Side-chain swaps in a minibinder against a Streptomyces helicase associated domain-containing protein

The starting design is a 65-residue minibinder with two helices, modelled against a helicase associated domain-containing protein from an unclassified Streptomyces, possibly a single domain of it. All structures and binding effects are computational predictions, with no experimental measurement behind them.

Target sequence: MAGTLEAGRVGDLEKLGMVWSEQDASWADGIAVAKEYTAVHGHFLPPTTAVWDGHPNGVWAKNARAAARRAAANKELRAAGRPVPSAAGAMTDARRDEVDAIAPGWCPVWDTGWQRCLRLVQSHVQAGGSLPEAAGDVVVQGEDLGRWVTAQRYGWE

Starting design: SSKEREDLMEFVESIFRRFRAFVKAKEERFEKNPDDPDAAKEVREAIAEFQEMLEIMKDIAEKFQ

In silico complex, binder last:
């Protein structure tokens, strides 16, 4: 019993080390894709369904935002002197810094699709464009900015 | 041009109205639950994000000045 349990613990620790190494490689791939995506699109707010350079970076970004939100919630619990339920799935500060360096504002507190449209309008105007005013006027990265602006003007989401 | 400026102002006002309501909802939750650190955190986060939103809206509006 004891020897089998100790051998099993050594094996478990080795598997955890392998998982951590694979997670570091997977993270590096995600970061590399995030840099490329942001350089082309001007933001790091991909739709959940986005695939860039064969990588499902939309899902990756969604998971990264969830991990960042978990880390922020855990920090608030610690500051309040309350127990943290689990550190699993919480983003490290080093990883948060890496994504922040690529694109500040990648993890908004409201809808990411809404924020993406606002950023695209900002970029369009910065490039000398007029405020989009009608459906179909300005379509950027698959987003109909005229429809979106019109919806905001009338208070529709 | 005059219509474009009116449309811009309507857009800006709608965005501010939406985020003012968002912040107000978080403040009301905090007022009902003043000992909840999550409610207090949500107010701070909402205010910080609203301030960032104001900079974006100012940048957009200034392009039409």
């Amino acid at each position: 019993m004891a020897g089998t349990l100790e051998a099993g613990r050594v094996g478990d620790l080795e598997k955890l080390g392998m998982v951590w190494s694979e997670q570091d490689a997977s993270w590096a791939d995600g970061i590399a894709v995030a840099k490329e995506y942001t350089a082309v699109h001007g933001h790091f707010l991909p739709p959940t369904t986005a695939v860039w350079d064969g990588h499902p970076n939309g899902v990756w970004a969604k998971n990264a935002r969830a991990a960042a939100r978990r880390a922020a919630a855990n920090k608030e619990l610690r500051a309040a002197g309350r127990p943290v339920p689990s550190a699993a799935g919480a983003m490290t500060d080093a990883r948060r810094d890496e994504v922040d360096a690529i694109a500040p504002g990648w993890c908004p507190v409201w809808d990411t699709g809404w924020q993406r449209c606002l950023r695209l309008v900002q970029s369009h105007v910065q490039a000398g464009g007029s405020l989009p005013e009608a459906a179909g006027d300005v379509v950027v990265q698959g987003e109909d900015l005229g429809r979106w602006v019109t919806a905001q003007r009338y208070g529709w989401e | 041009s005059s219509k474009e400026r009116e449309d811009l102002m309507e857009f800006v006002e709608s965005i501010f109205r939406r985020f003012r309501a968002f912040v107000k909802a978080k403040e009301e939750r905090f007022e009902k639950n003043p000992d909840d650190p999550d409610a207090a955190k949500e107010v701070r986060e909402a205010i910080a994000e609203f301030q960032e939103m104001l900079e974006i809206m100012k940048d957009i509006a200034e392009k039409f000045q």

Residues numbered up to 65 below are the binder's, and all higher numbers are the target's. In the first helix, Phe11 lies against target Leu131, Trp148 and Val149, while Ile15, Phe19 and Phe22 cover the tryptophans Trp110 and Trp114. The second helix runs from Pro37, beside target Ala80, past Val109 and Leu118 to Phe64, beside Val125. Salt bridges join Asp7 and Glu10 to target Arg153, and Arg44 to target Glu76. Each variant is compared with the parent, the best design up to that point.

Variant 1. With Asp7Ala, the binder is predicted to hold the target more avidly. In the first helix, Asp7 pairs with target Arg153 but also sits near the like-charged Glu133. Alanine only grazes both, and binder Lys3 no longer lies close to Arg153. Relief of these repulsions probably outweighs the lost salt bridge. This variant becomes the parent.

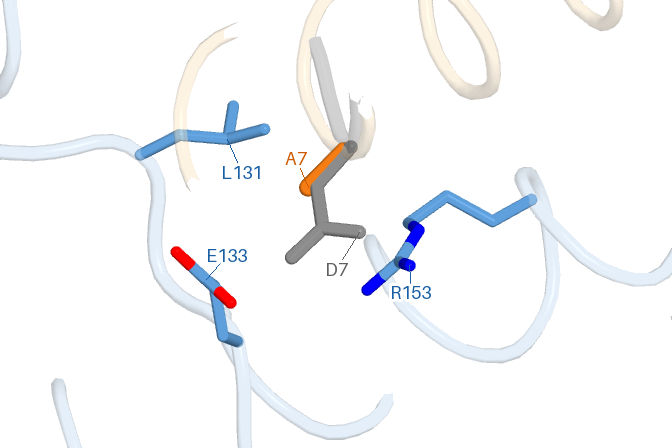
Asp7Ala beside Leu131, Glu133 and Arg153, with the old side chain gray, the new one orange and target residues blue. In every panel, a dashed line is a polar contact in that particular model; a bond that most other predictions lack is treated as absent in the text.

Variant 2. As a result of Phe19Gln + Pro37Ala, predicted affinity decreases. Gln19 still rests on target Trp110 and Trp114. Pro37, at the head of the second helix, lies against Glu76, Leu77 and Ala80, whereas alanine only brushes Arg82. Losing proline's packing and rigidity is a plausible cause, though neither swap is isolated.

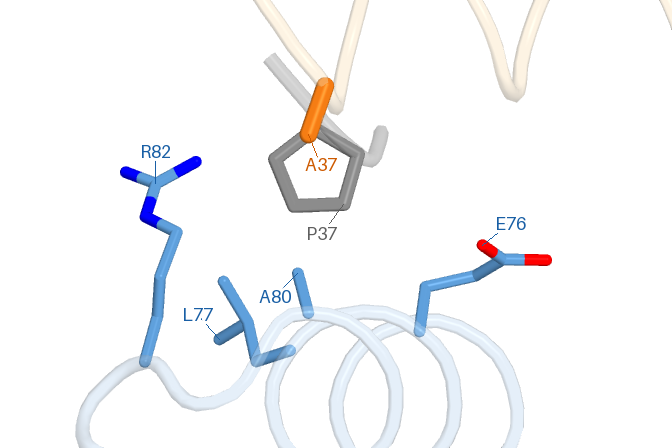
Pro37Ala with target Glu76, Leu77, Ala80 and Arg82.

Variant 3. According to the prediction, the Phe11Val + Glu52Tyr variant binds much as the parent does. Valine gives up the phenyl ring's contacts with target Leu131, Trp148, Val149 and Gln152, keeping Arg153. In the second helix, Tyr52 hydrogen-bonds to Arg119 and the Pro104 backbone, where glutamate makes little contact. A gain may offset a loss; the parent stays.

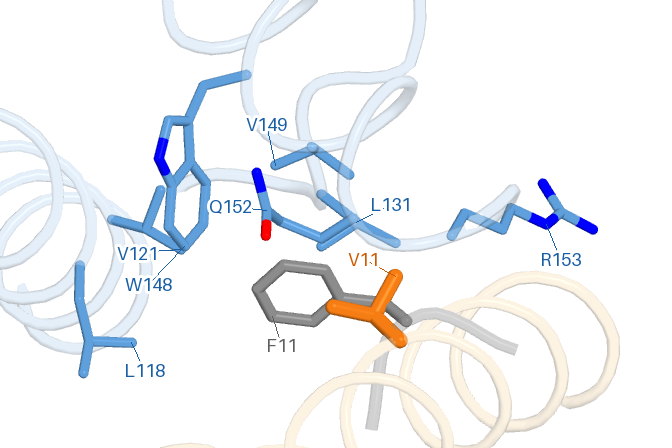
Phe11Val with target Leu131, Trp148, Val149, Gln152 and Arg153.

Variant 4. Phe19Met + Arg44Lys produces predicted binding roughly equivalent to the parent's. Methionine covers the same two target tryptophans, and lysine preserves the salt bridge to Glu76. Each seems to do its predecessor's job, and neither is kept.

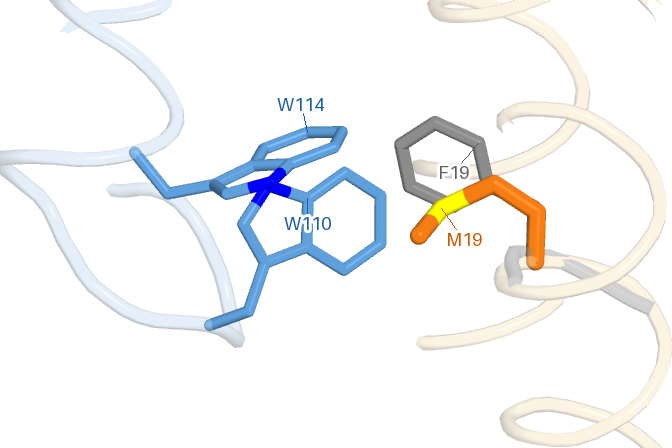
Phe19Met with target Trp110 and Trp114.

Variant 5. With Glu10Phe + Glu52Leu, the binder is expected to bind less avidly. Phe10 leans on target Arg153 but cannot form glutamate's salt bridge, and Leu52 finds only glancing contacts with Pro104, Gly105 and Arg119. Removing two acids near target arginines, with little packing in return, may explain the decline.

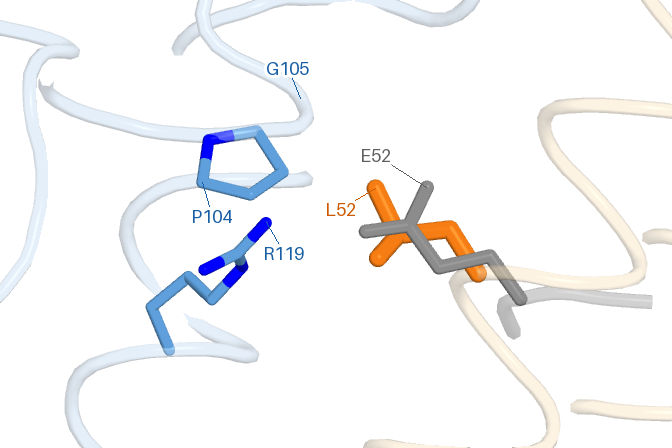
Glu52Leu with target Pro104, Gly105 and Arg119.

Variant 6. As a result of Lys41Ser + Met53Gln, computed affinity increases. Both sit in the second helix. Ser41 keeps target Ala72 and Glu76 but leaves Ala73; Gln53 keeps Trp110 but leaves Trp114 and Leu118. Meanwhile binder Phe11 reaches Val121 and Phe19 reaches Leu118, so the binder may settle more snugly. Neither swap can be credited alone, and both enter the parent.

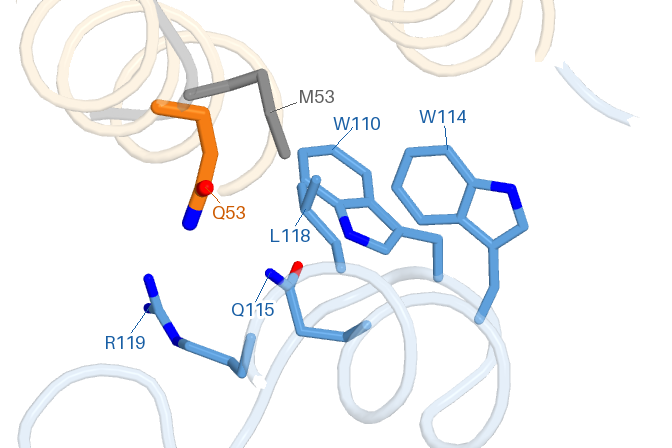
Met53Gln with target Trp110, Trp114, Gln115, Leu118 and Arg119.

Variant 7. The Glu45Gln variant is predicted to bind about as well as the parent. The amide stays against target Val109 and adds a hydrogen bond to the Cys107 backbone. Neither that bond nor the original charge appears to matter much, and Glu45 remains.

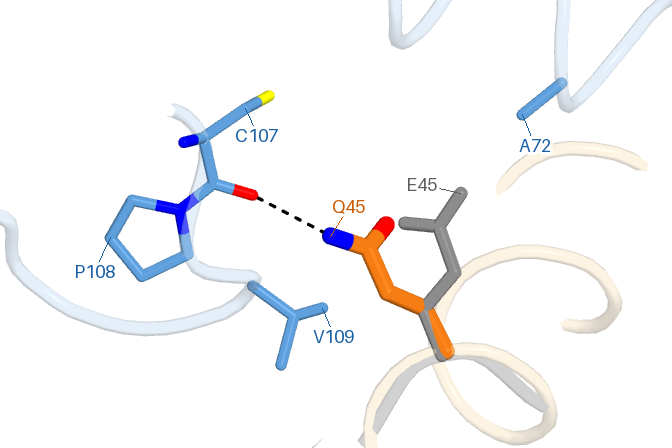
Glu45Gln with target Ala72, Cys107, Pro108 and Val109.

Variant 8. Pro37Ser + Gln53Arg produces far looser predicted binding than the parent. In the parent, Pro37 contacts target Ala73 and Leu77, and Gln53 contacts Trp110. The variant cannot be placed reliably, so its contacts are unknown. Serine may loosen the helix end, or arginine may fit poorly in a largely nonpolar patch near target Arg119.

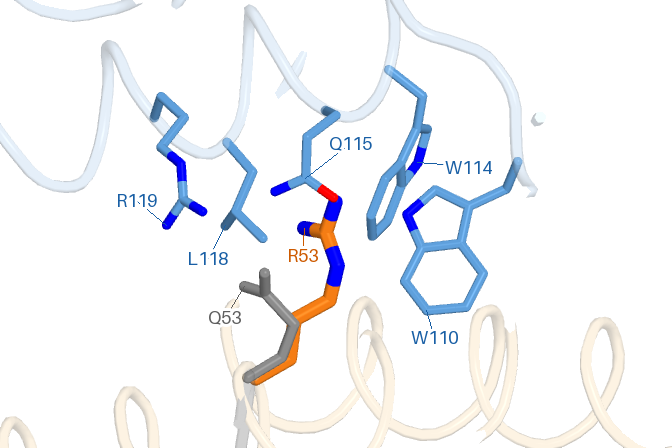
Gln53Arg near target Trp110, Trp114, Leu118 and Arg119, with the variant laid onto the parent's pose.

Variant 9. With Phe19Trp + Pro37Leu, the binder is predicted to bind much less avidly. Trp19 retains target Trp110 but loses Trp114 and Leu118. Leu37 trades Ala73 for Glu76, and the backbone hydrogen bond from binder Asp35 to Arg82 disappears. Either larger side chain could disturb the fit.

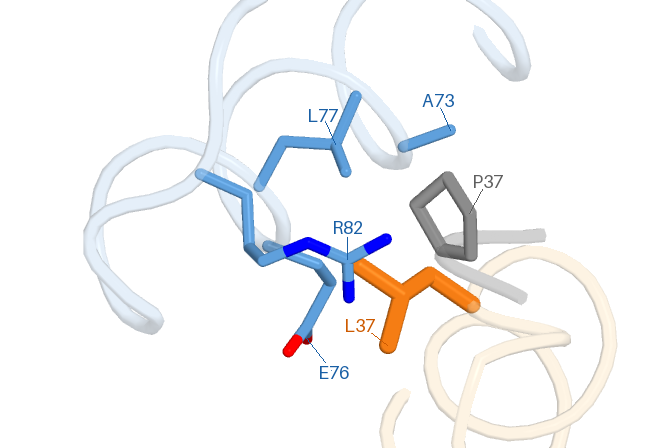
Pro37Leu with target Ala73, Glu76, Leu77 and Arg82.

Variant 10. As a result of Phe22Asp + Pro37Lys, predicted affinity falls sharply. Asp22 hydrogen-bonds to target Trp110 but loses Trp114, putting a charge where a ring met two tryptophans. Lys37 finds no lasting partner in place of Ala73 and Leu77. Both losses of nonpolar packing may contribute.

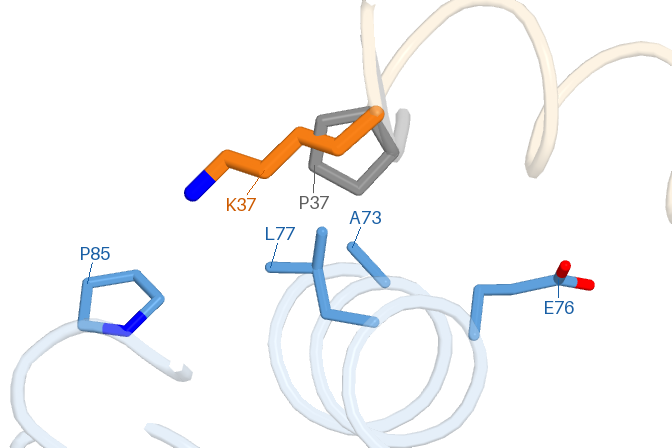
Pro37Lys with target Ala73, Glu76, Leu77 and Pro85.

Variant 11. According to the prediction, the Arg18Asn variant binds essentially like the parent. In the first helix, Arg18 rests on target Trp114 and pairs with Glu157. Asparagine instead meets Gly155 and Trp156 and hydrogen-bonds to the Gln152 backbone. The two arrangements seem interchangeable, and Arg18 stays.

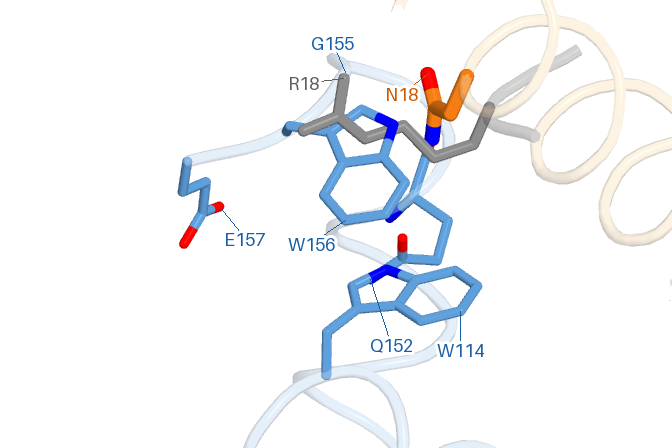
Arg18Asn with target Trp114, Gln152, Gly155, Trp156 and Glu157.

Variant 12. Ile15Val + Ala40Lys produces predicted binding comparable to the parent's. The shorter valine keeps target Trp114 but loses Gln152, while Lys40 adds a salt bridge to Glu76. The effects may be small or may cancel, and the pair is not adopted.

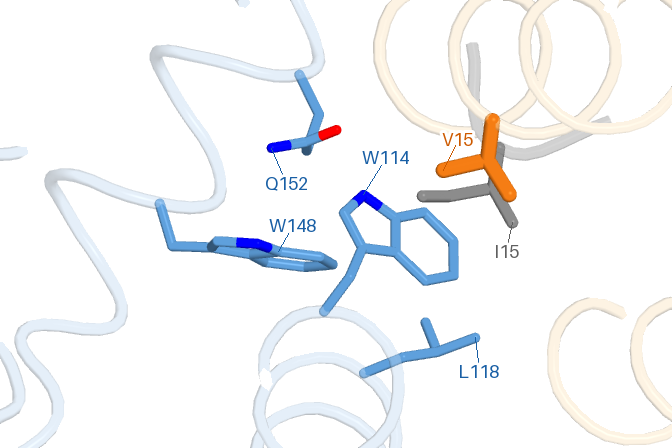
Ile15Val with target Trp114, Leu118, Trp148 and Gln152.

Variant 13. With Phe19Tyr, the binder is expected to bind about as before. Tyrosine stays on target Trp110 but gives up Trp114 and Leu118, which suggests those two contacts are dispensable at this position. The parent is unchanged.

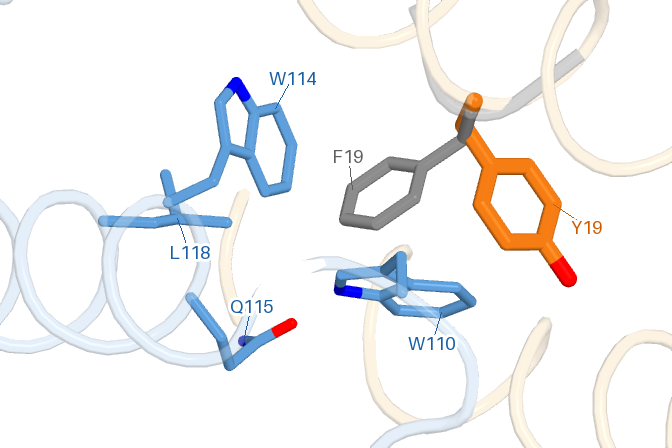
Phe19Tyr with target Trp110, Trp114, Gln115 and Leu118.

Variant 14. As a result of Arg18Asn + Phe22Asp, computed affinity drops steeply. Asn18 again meets target Gly155 and Trp156, now without its hydrogen bond. Asp22 bonds to Trp110 and touches Trp156 but loses Trp114. Since Arg18Asn alone is neutral, Phe22Asp is the likely cause, presumably because a carboxylate is costly to shield from water among aromatic rings.

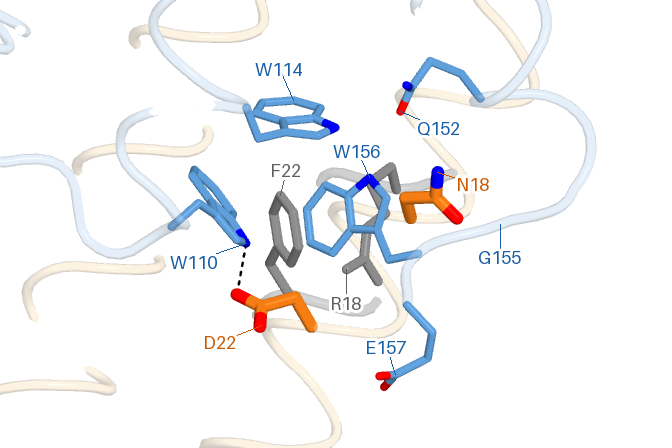
Arg18Asn + Phe22Asp with target Trp110, Trp114, Gln152, Gly155, Trp156 and Glu157.

Variant 15. The Phe11Trp + Pro37Leu variant is predicted to bind far worse than the parent. No dependable placement emerges, so new contacts cannot explain the result. Tryptophan may overfill the site lined by target Val121, Leu131, Trp148 and Val149, but the pair also removes the proline from beside Leu77.

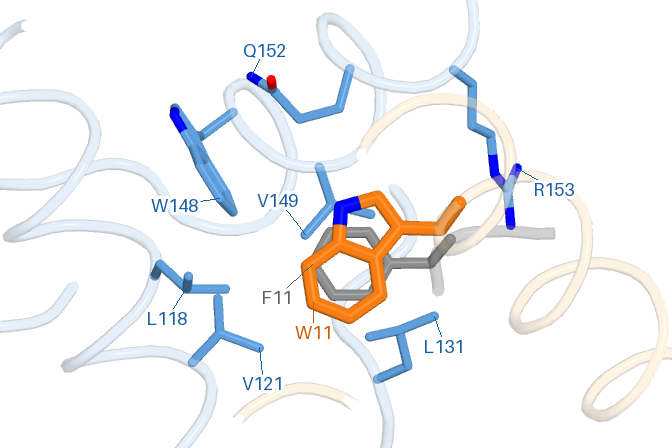
Phe11Trp with target Val121, Leu131, Trp148, Val149, Gln152 and Arg153.

Variant 16. Ile15Arg + Phe22His produces much looser predicted binding than the parent, and the binding position is uncertain. Both original side chains lie on target Trp114, with Ile15 also on Gln152 and Phe22 on Trp110. A long charged chain and a polar ring probably suit this surface poorly, though their effects cannot be separated.

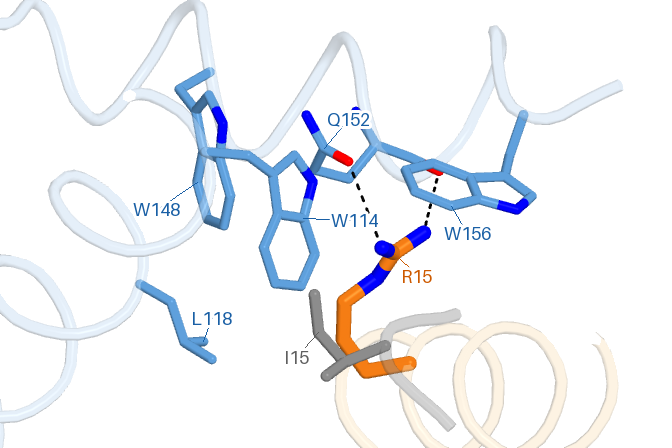
Ile15Arg with target Trp114, Leu118, Trp148, Gln152 and Trp156.

Variant 17. With Glu4Ser, the binder is predicted to bind much as before. Near the start of the first helix, glutamate only skims target Ser130, and serine only skims Glu133. The position appears peripheral, and Glu4 is retained.

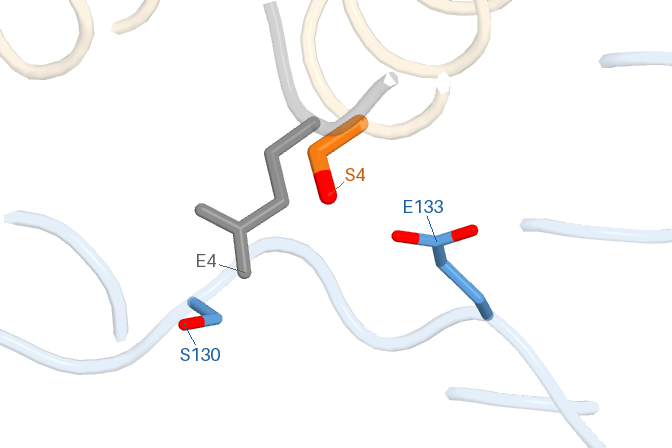
Glu4Ser with target Ser130 and Glu133.

Variant 18. As a result of Phe19Gln + Glu42Val, predicted affinity increases. Gln19 keeps target Trp110 and Trp114 but leaves Leu118, and Val42, like glutamate, hardly reaches Val109. Binder Glu49 gains a hydrogen bond to the Trp110 backbone. These contacts do not clearly explain the gain or assign it to either swap. Gln19 is evidently tolerated here, which points toward Pro37Ala in variant 2, although the parents differ. Both swaps are kept.

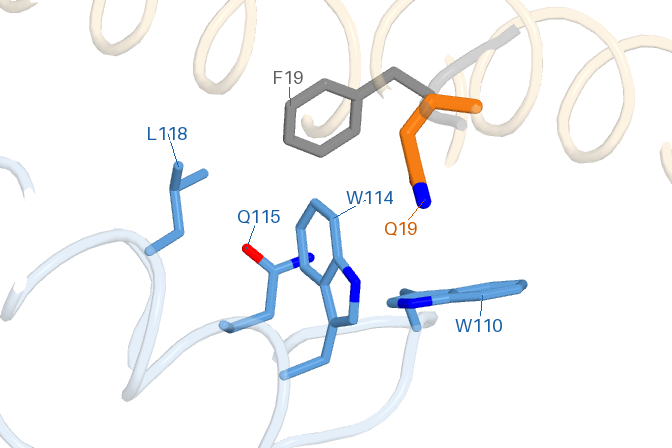
Phe19Gln with target Trp110, Trp114, Gln115 and Leu118.

The best design overall is variant 18, carrying Asp7Ala + Phe19Gln + Lys41Ser + Glu42Val + Met53Gln. It is predicted to bind far better than the starting design, with a confidently modelled interface.

Final design: SSKEREALMEFVESIFRRQRAFVKAKEERFEKNPDDPDAASVVREAIAEFQEQLEIMKDIAEKFQ

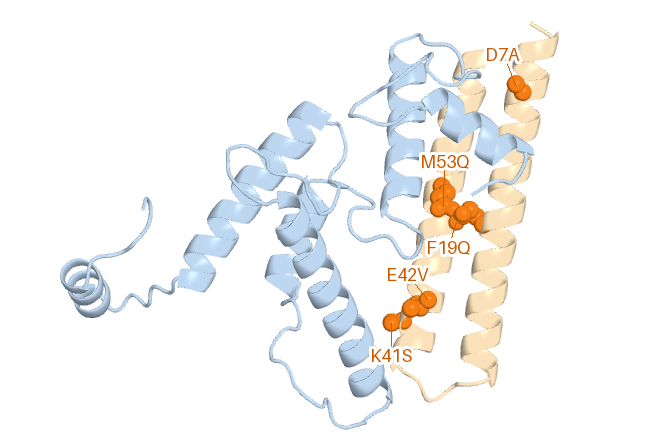
The final complex, with the target pale blue, the binder pale orange and side chains that differ from the start as orange spheres.

The predictions favor a nonpolar first-helix face: Phe22 against target Val109 and Trp110, isoleucine or valine at 15 against Trp114, and Phe11 against Leu131, Trp148 and Val149. They also favor Pro37 beside Leu77, since every variant lacking it fares worse, although each carries a second swap. Position 19 accepts phenylalanine, tyrosine, methionine or glutamine, depending on context. The second helix adds packing from Ile56, Ile60 and Phe64, none of which is varied, and Ser41 with Gln53 is preferred as a pair.

Among polar contacts, the predictions favor a small neutral residue at 7 near target Glu133, and are consistent with keeping Glu10 opposite Arg153 and a basic residue at 44 opposite Glu76. Added hydrogen bonds or salt bridges do not reliably help. The clearest thing to avoid is aspartate at 22. Arginine at 15 or 53, histidine at 22 and tryptophan at 11 or 19 are also suspect, though each appears only alongside another swap.